# Substitutions in a nanobody against a Trichonephila Cx9C domain protein

The surface this nanobody covers is a largely helical, leucine-rich patch with aromatic residues and an adjoining loop carrying charged side chains. It belongs to the IMS import disulfide relay-system CHCH-CHCH-like Cx9C domain-containing protein from Trichonephila, of which the sequence here may be one domain.

Target: MCVDKARDQGLCDDFVDCKTKLPKPLQTNYYKCIKQTYPDGSFGTCNEKQSLFGSSDKFSKYLSCLLTGLPEKSSLDDAGKKQYDVYKKCLHNVGDKCMKSQ

Starting nanobody: DVQLVESGGGLVHPGGSLRLSCAASGRTFSVNFMGWFRQAPGKDREFVAAIRWSDGSTYYADSVQGRFTISRDNDKNSVYLQMNSLKPEDTAVYYCAAIEVDDDEVVPVGKIYWGRGTQVTVSS

Predicted starting complex, target first:
């Protein structure tokens, strides 16, 4: 993922801000997994020595948490599906910004 | 829409090895990850290993790092788990999983297709 490799605090902040746009069921699972994987509250810091997700071990724990009981998109009501589209557009804009700056 | 067939489970002594196989069929072009989860009696299903289909990147749970190796055969739509240095705590039903995520590898929504599971027992 471009944002993780860029080690750019501005891009990492934009990525994290997009997560506030997730529909509630998906947002709740995301924040649960972030809190479980990064209990010291350090997630979101990006610099020369730290990527957004950190080590491969940390990313594996995060991925395992997300995949356990992964919500299906079909479980969202119409409002939730529209909110999900807002989230997806946010992520695409961050990805585009990242690709242009690298 | 994705069917998974596991094989290779069995009984083995501590320190032994087993190789699990899983073949995927059906609508496999949309699968982003394949991997393995396991469930011991009375415990929650837990992640073991996964491979991203697009680039072959591998991911492992801490408890199996260095002992287990996940690999793939693209032509057969198959994933394998080589399990070495097996311990009694590795005893579980191992489930193959095919995972569709909607967008990015970190997107918190998707669909998991599960195999029926294969028993692995590590005992003296």

Every structure is a computed model and every binding outcome a prediction, with nothing measured. Numbering runs sequentially along each chain rather than following an antibody scheme. All substitutions are in the binder and are made on the best design so far.

1. First comes Y59R+P108S, and the prediction is greatly reduced binding. Binder Y59, in CDR2, starts against target F59, S60 and L63, while P108, in CDR3, only grazes the target. The variant cannot be placed reliably, so contacts cannot explain the loss. The starting design stays.

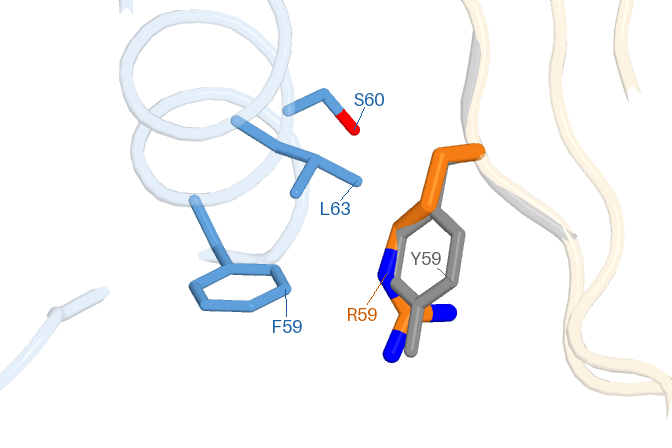
Y59R laid onto the earlier pose near target F59, S60 and L63, with the old side chain gray, the new one orange and target residues blue. The close-ups each come from a single predicted structure, whose polar contacts are dashed; the text follows the consensus of the predictions, so the two can differ.

2. With Y59H+P108K+K111R in place, predicted binding falls steeply. Histidine offers less nonpolar surface than tyrosine, and lysine puts charge near target leucines; binder K111 had little contact to lose. Either of the first two could matter, but the pose is again too uncertain to tell.

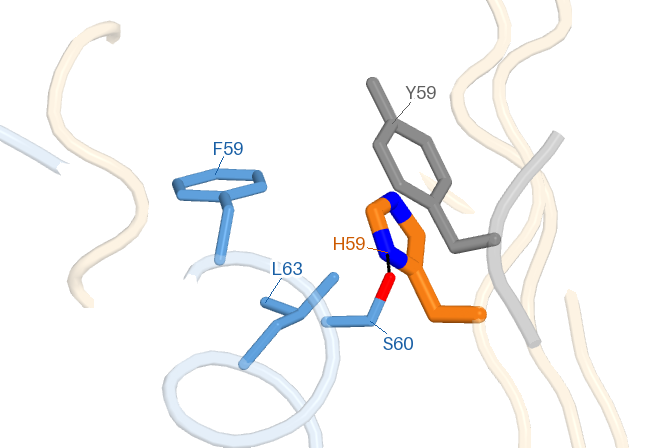
Y59H beside target F59, S60 and L63.

3. Relative to the starting design, F33T+Y59W+D103I is predicted to weaken the association greatly. Binder F33, in CDR1, and Y59 both rest on target L63, while D103 is peripheral. Shrinking one aromatic and enlarging the other may spoil that fit, though no dependable pose emerges.

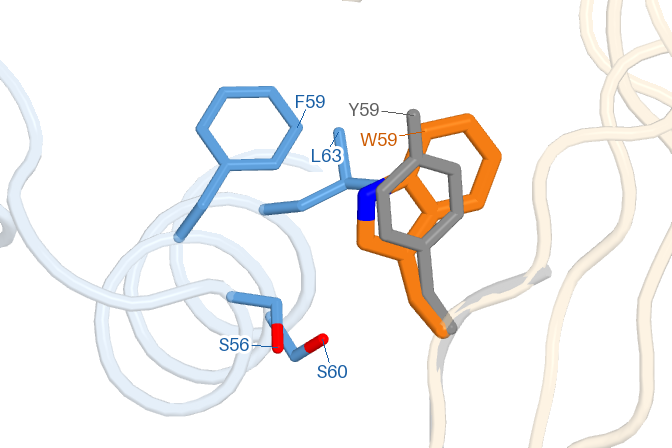
Y59W laid onto the earlier pose near target S56, F59, S60 and L63.

4. The E105T+I112R variant is predicted to be better able to bind. In CDR3, I112 only lay against target L70; arginine hydrogen-bonds to that residue's backbone and forms a salt bridge with target E72. Binder position 105 makes little contact either way, so arginine is the likelier contributor, although removing glutamate could help too. Both substitutions carry forward.

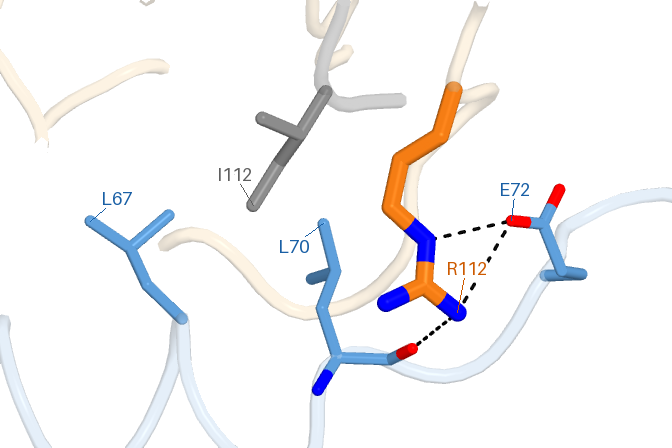
I112R with target L67, L70 and E72.

5. The D102N+V107L+R112Y variant is expected to bind far more weakly than the best design so far. Binder D102 pairs with target K73 and hydrogen-bonds to Y84, whereas neutral asparagine holds no lasting contact. Tyrosine gives up the bridge to target E72, and binder L107 remains among target leucines. Losing both charge pairs plausibly explains the drop.

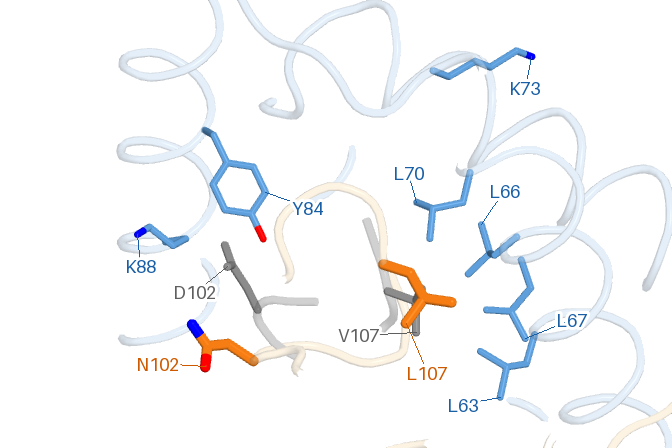
V107L and D102N with target L63, L66, L67, L70, K73 and Y84.

6. Following P108I+V109I+G110A, the binder is predicted to bind more strongly. Binder residue 108 moves from target Y84 and Y87 to L22, L26 and Y30. Isoleucine at 109 keeps valine's contacts and reaches target L76. Alanine adds packing against target L70 while retaining backbone hydrogen bonds to P71 and K73. Together they seem to fill the nonpolar surface better, and this becomes the best design so far.

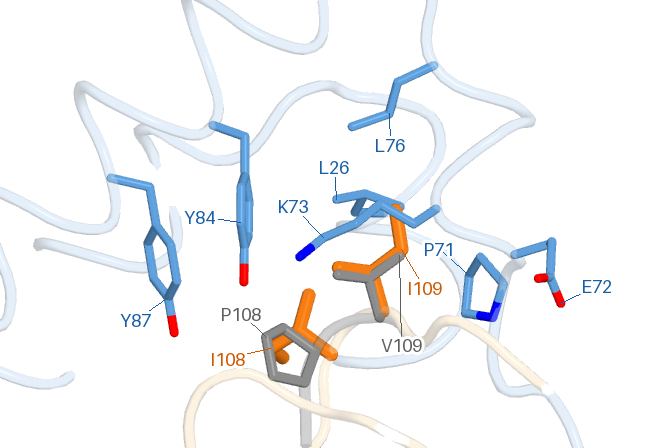
V109I and P108I with target L26, P71, L76, Y84 and Y87.

7. Next is D102S+T105L+R112Y, with a prediction of much reduced binding. Serine keeps the hydrogen bond to target Y84, tyrosine keeps the one to the target L70 backbone, and leucine reaches target M1. Both salt bridges disappear, however, suggesting that neutral hydrogen bonds cannot stand in for them.

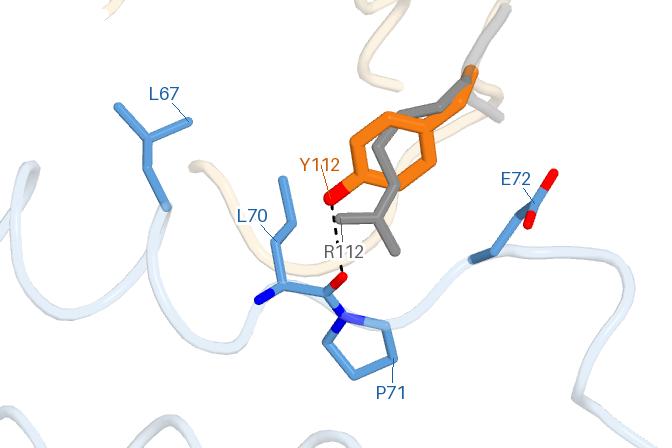
R112Y with target L67, L70, P71 and E72.

8. With Y59N+D104L+T105N in place, modelled binding falls sharply. Asparagine at 59 hydrogen-bonds to target S60 and S64 and still touches L63 and L67. Binder L104 finds no stable partner, N105 meets target M1, and F33 loses target L67. The new hydrogen bonds may not repay the loss of a broad aromatic ring.

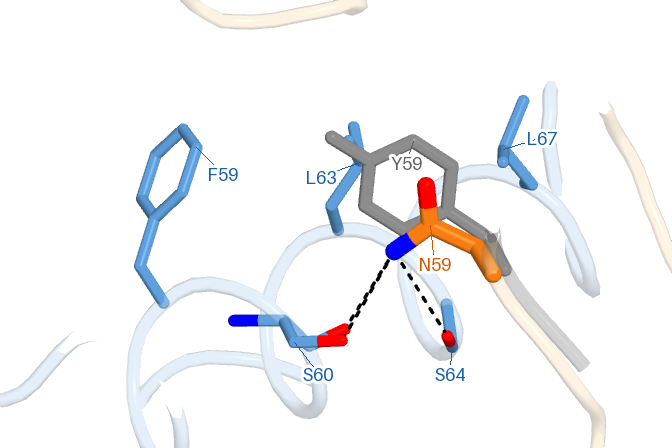
Y59N with target S60, L63, S64 and L67.

9. Relative to the best design so far, Y59L+K111S is predicted to weaken the association greatly. Leucine keeps target S60 and L63 but misses S64 and L67, hinting that hydrophobicity without tyrosine's reach is insufficient. Serine removes only faint contacts, but also a positive charge near target E72. The bridge from binder D102 to target K73 lapses too.

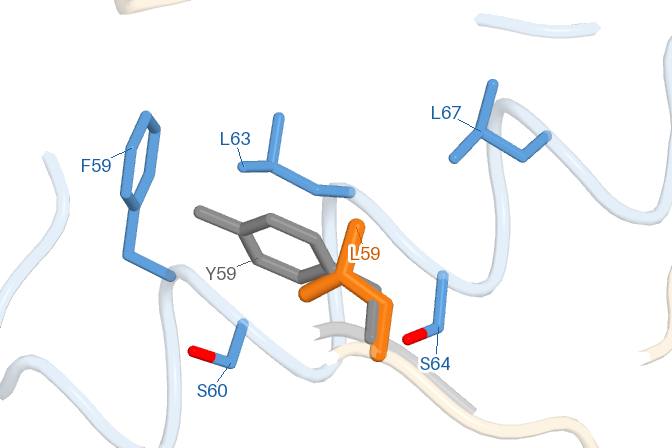
Y59L with target S60, L63, S64 and L67.

10. The V106F+R112L variant is predicted to be much less able to bind. Phenylalanine keeps valine's contact with target F15 and adds M1 and F53. Leucine lies against target E72 but cannot pair with its charge or hydrogen-bond through its side chain, making it the likelier culprit.

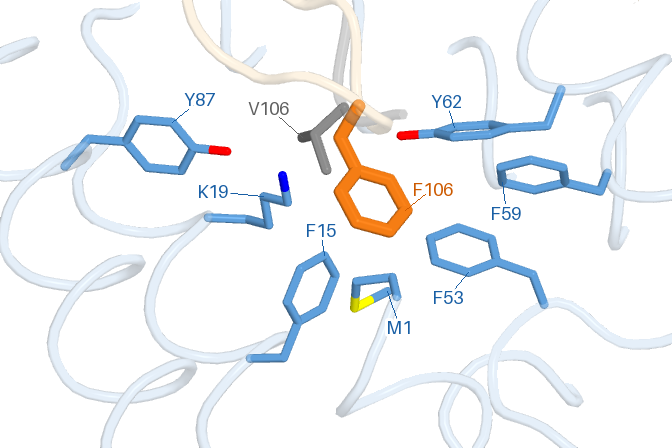
V106F with target M1, F15 and F53.

11. The Y59S+I108M+R112T variant is expected to bind far more weakly than the best design so far. Serine retains only target S64. Methionine trades target L26 for L66 and Y87, and threonine hydrogen-bonds to target E72 without a salt bridge. Losing the ring and the charge probably outweighs any new packing.

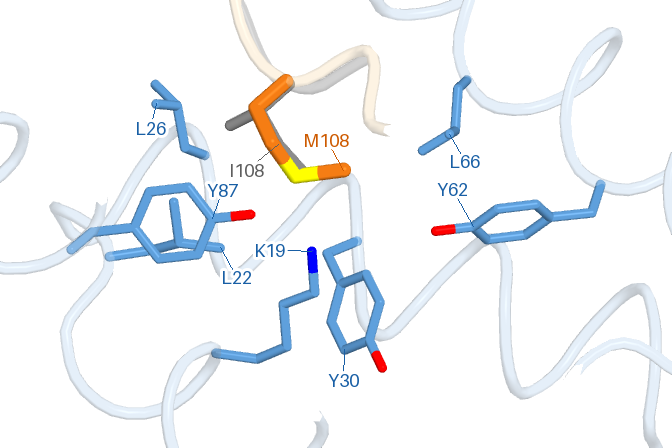
I108M with target L22, L26, Y30, L66 and Y87.

12. Following R52G+I109V+R112L, predicted binding is much weaker. The pose shifts: valine at 109 touches target L70 instead of the site between L26 and Y84, and leucine scarcely reaches target E72. Binder R52, in CDR2, had only slight contact, though glycine could loosen its loop. Valine served at 109 in earlier designs, so it is unlikely to explain everything.

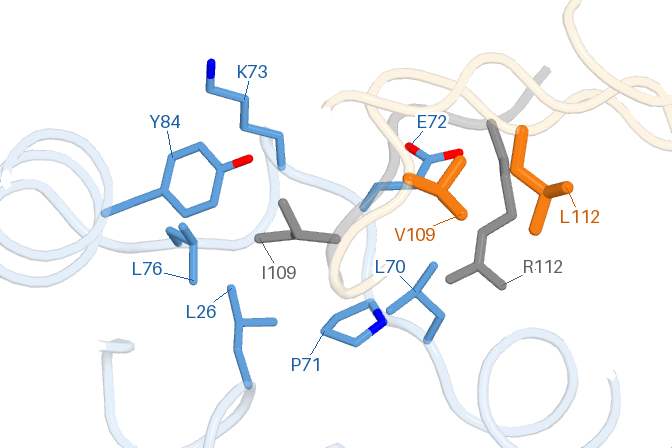
I109V and R112L with target L26, L70, E72 and Y84.

13. For R52G+T105I+I109T, the prediction is greatly reduced binding. Isoleucine at 105 gains target M1 and F15, but threonine at 109 keeps only L26 and Y84, and binder A110 loses its backbone bond to target P71. A small polar residue may suit this site poorly, although the glycine, which touches nothing steadily, could share the blame.

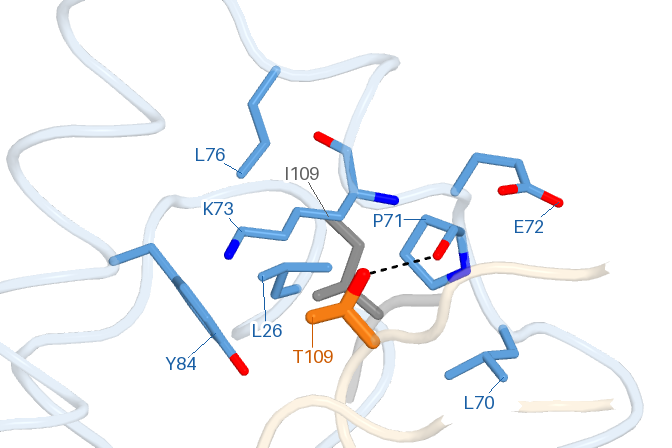
I109T with target L26, P71, L76 and Y84.

14. With F33I+R52Q+D102S in place, predicted binding drops steeply. The substitutions remove the ring resting on target L63 and L67, a marginal arginine, and the charge paired with target K73. No trustworthy pose remains to show which matters most.

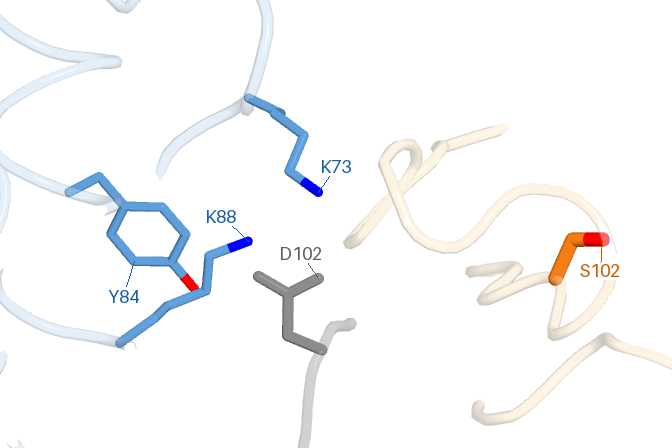
D102S laid onto the earlier pose near target K73, Y84 and K88.

15. Relative to the best design so far, V106F+A110G leaves the predicted association about the same. Phenylalanine adds target M1 and L91 to F15, while glycine loses the packing on target L70 and the backbone bond to K73. These may cancel, or both may be minor. Neither carries forward, but tolerance of V106F here points further toward R112L in design 10.

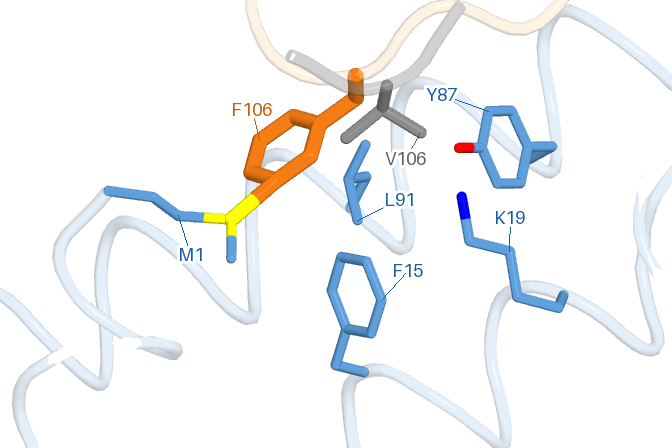
V106F with target M1, F15 and L91.

16. The D102W+I109Q+R112W variant is predicted to be far less able to bind. The tryptophans rest on target K88 and L70 without replacing the salt bridges, and glutamine only brushes target S74 and L76. The binder changes pose, and a new bridge from its D103 to target K19 apparently cannot compensate.

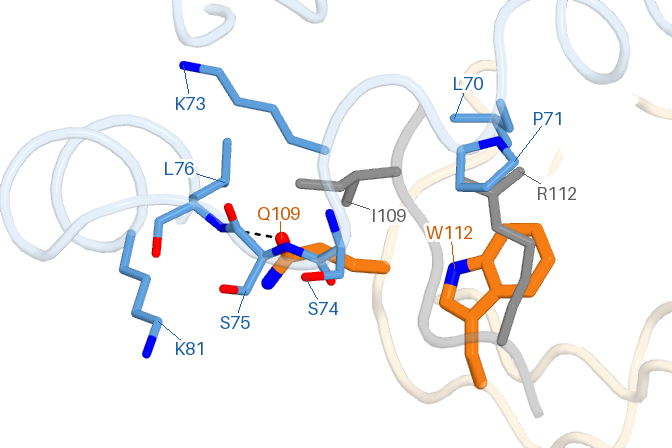
I109Q and R112W with target L70, K73, S74 and L76.

17. The V106F+V107P variant is expected to bind about on par with the best design so far. Phenylalanine spreads from target F15 to M1, D4, F53 and F59, while proline keeps target L63 and L70 but loses L66. The bridge from binder D102 to target K73 also lapses, so that pairing may not be indispensable. Neither substitution is kept.

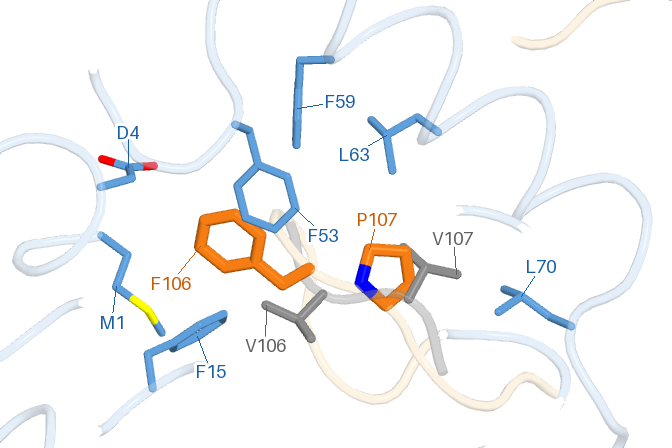
V106F and V107P with target M1, F15, F53, F59, L63 and L70.

The best overall is design 6, carrying E105T+P108I+V109I+G110A+I112R. It has a confidently modelled interface and is predicted to bind far better than the starting nanobody.

Final nanobody: DVQLVESGGGLVHPGGSLRLSCAASGRTFSVNFMGWFRQAPGKDREFVAAIRWSDGSTYYADSVQGRFTISRDNDKNSVYLQMNSLKPEDTAVYYCAAIEVDDDTVVIIAKRYWGRGTQVTVSS

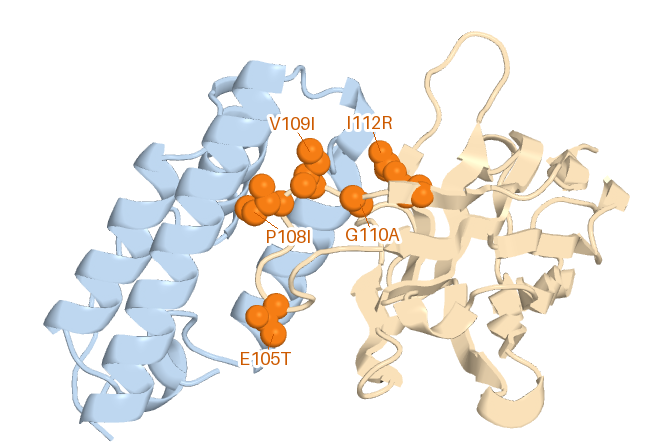
The final complex, with the target pale blue, the binder pale orange and side chains that differ from the start as orange spheres.

The predictions favor nonpolar packing flanked by matched charges, though no substitution is tested alone. Binder F33, F47 and Y59 supply aromatic cover for target L63, L67 and their neighbors. In CDR3, the models favor compact hydrophobic residues: V107 on the target's leucines, I108 against target L22, L26 and Y30, and I109 among target L26, L76 and Y84. A small residue at 110 lets the binder backbone bond to the target loop. Binder R112 supplies positive charge for target E72, and D102 negative charge for target K73.

Binder position 106 accepts valine or phenylalanine against target F15, but added contacts there or at 105 bring no evident predicted gain. The predictions argue against polar residues at 109 and against replacing F33, Y59, D102 or R112, since every design making such a change is modelled to bind far more weakly.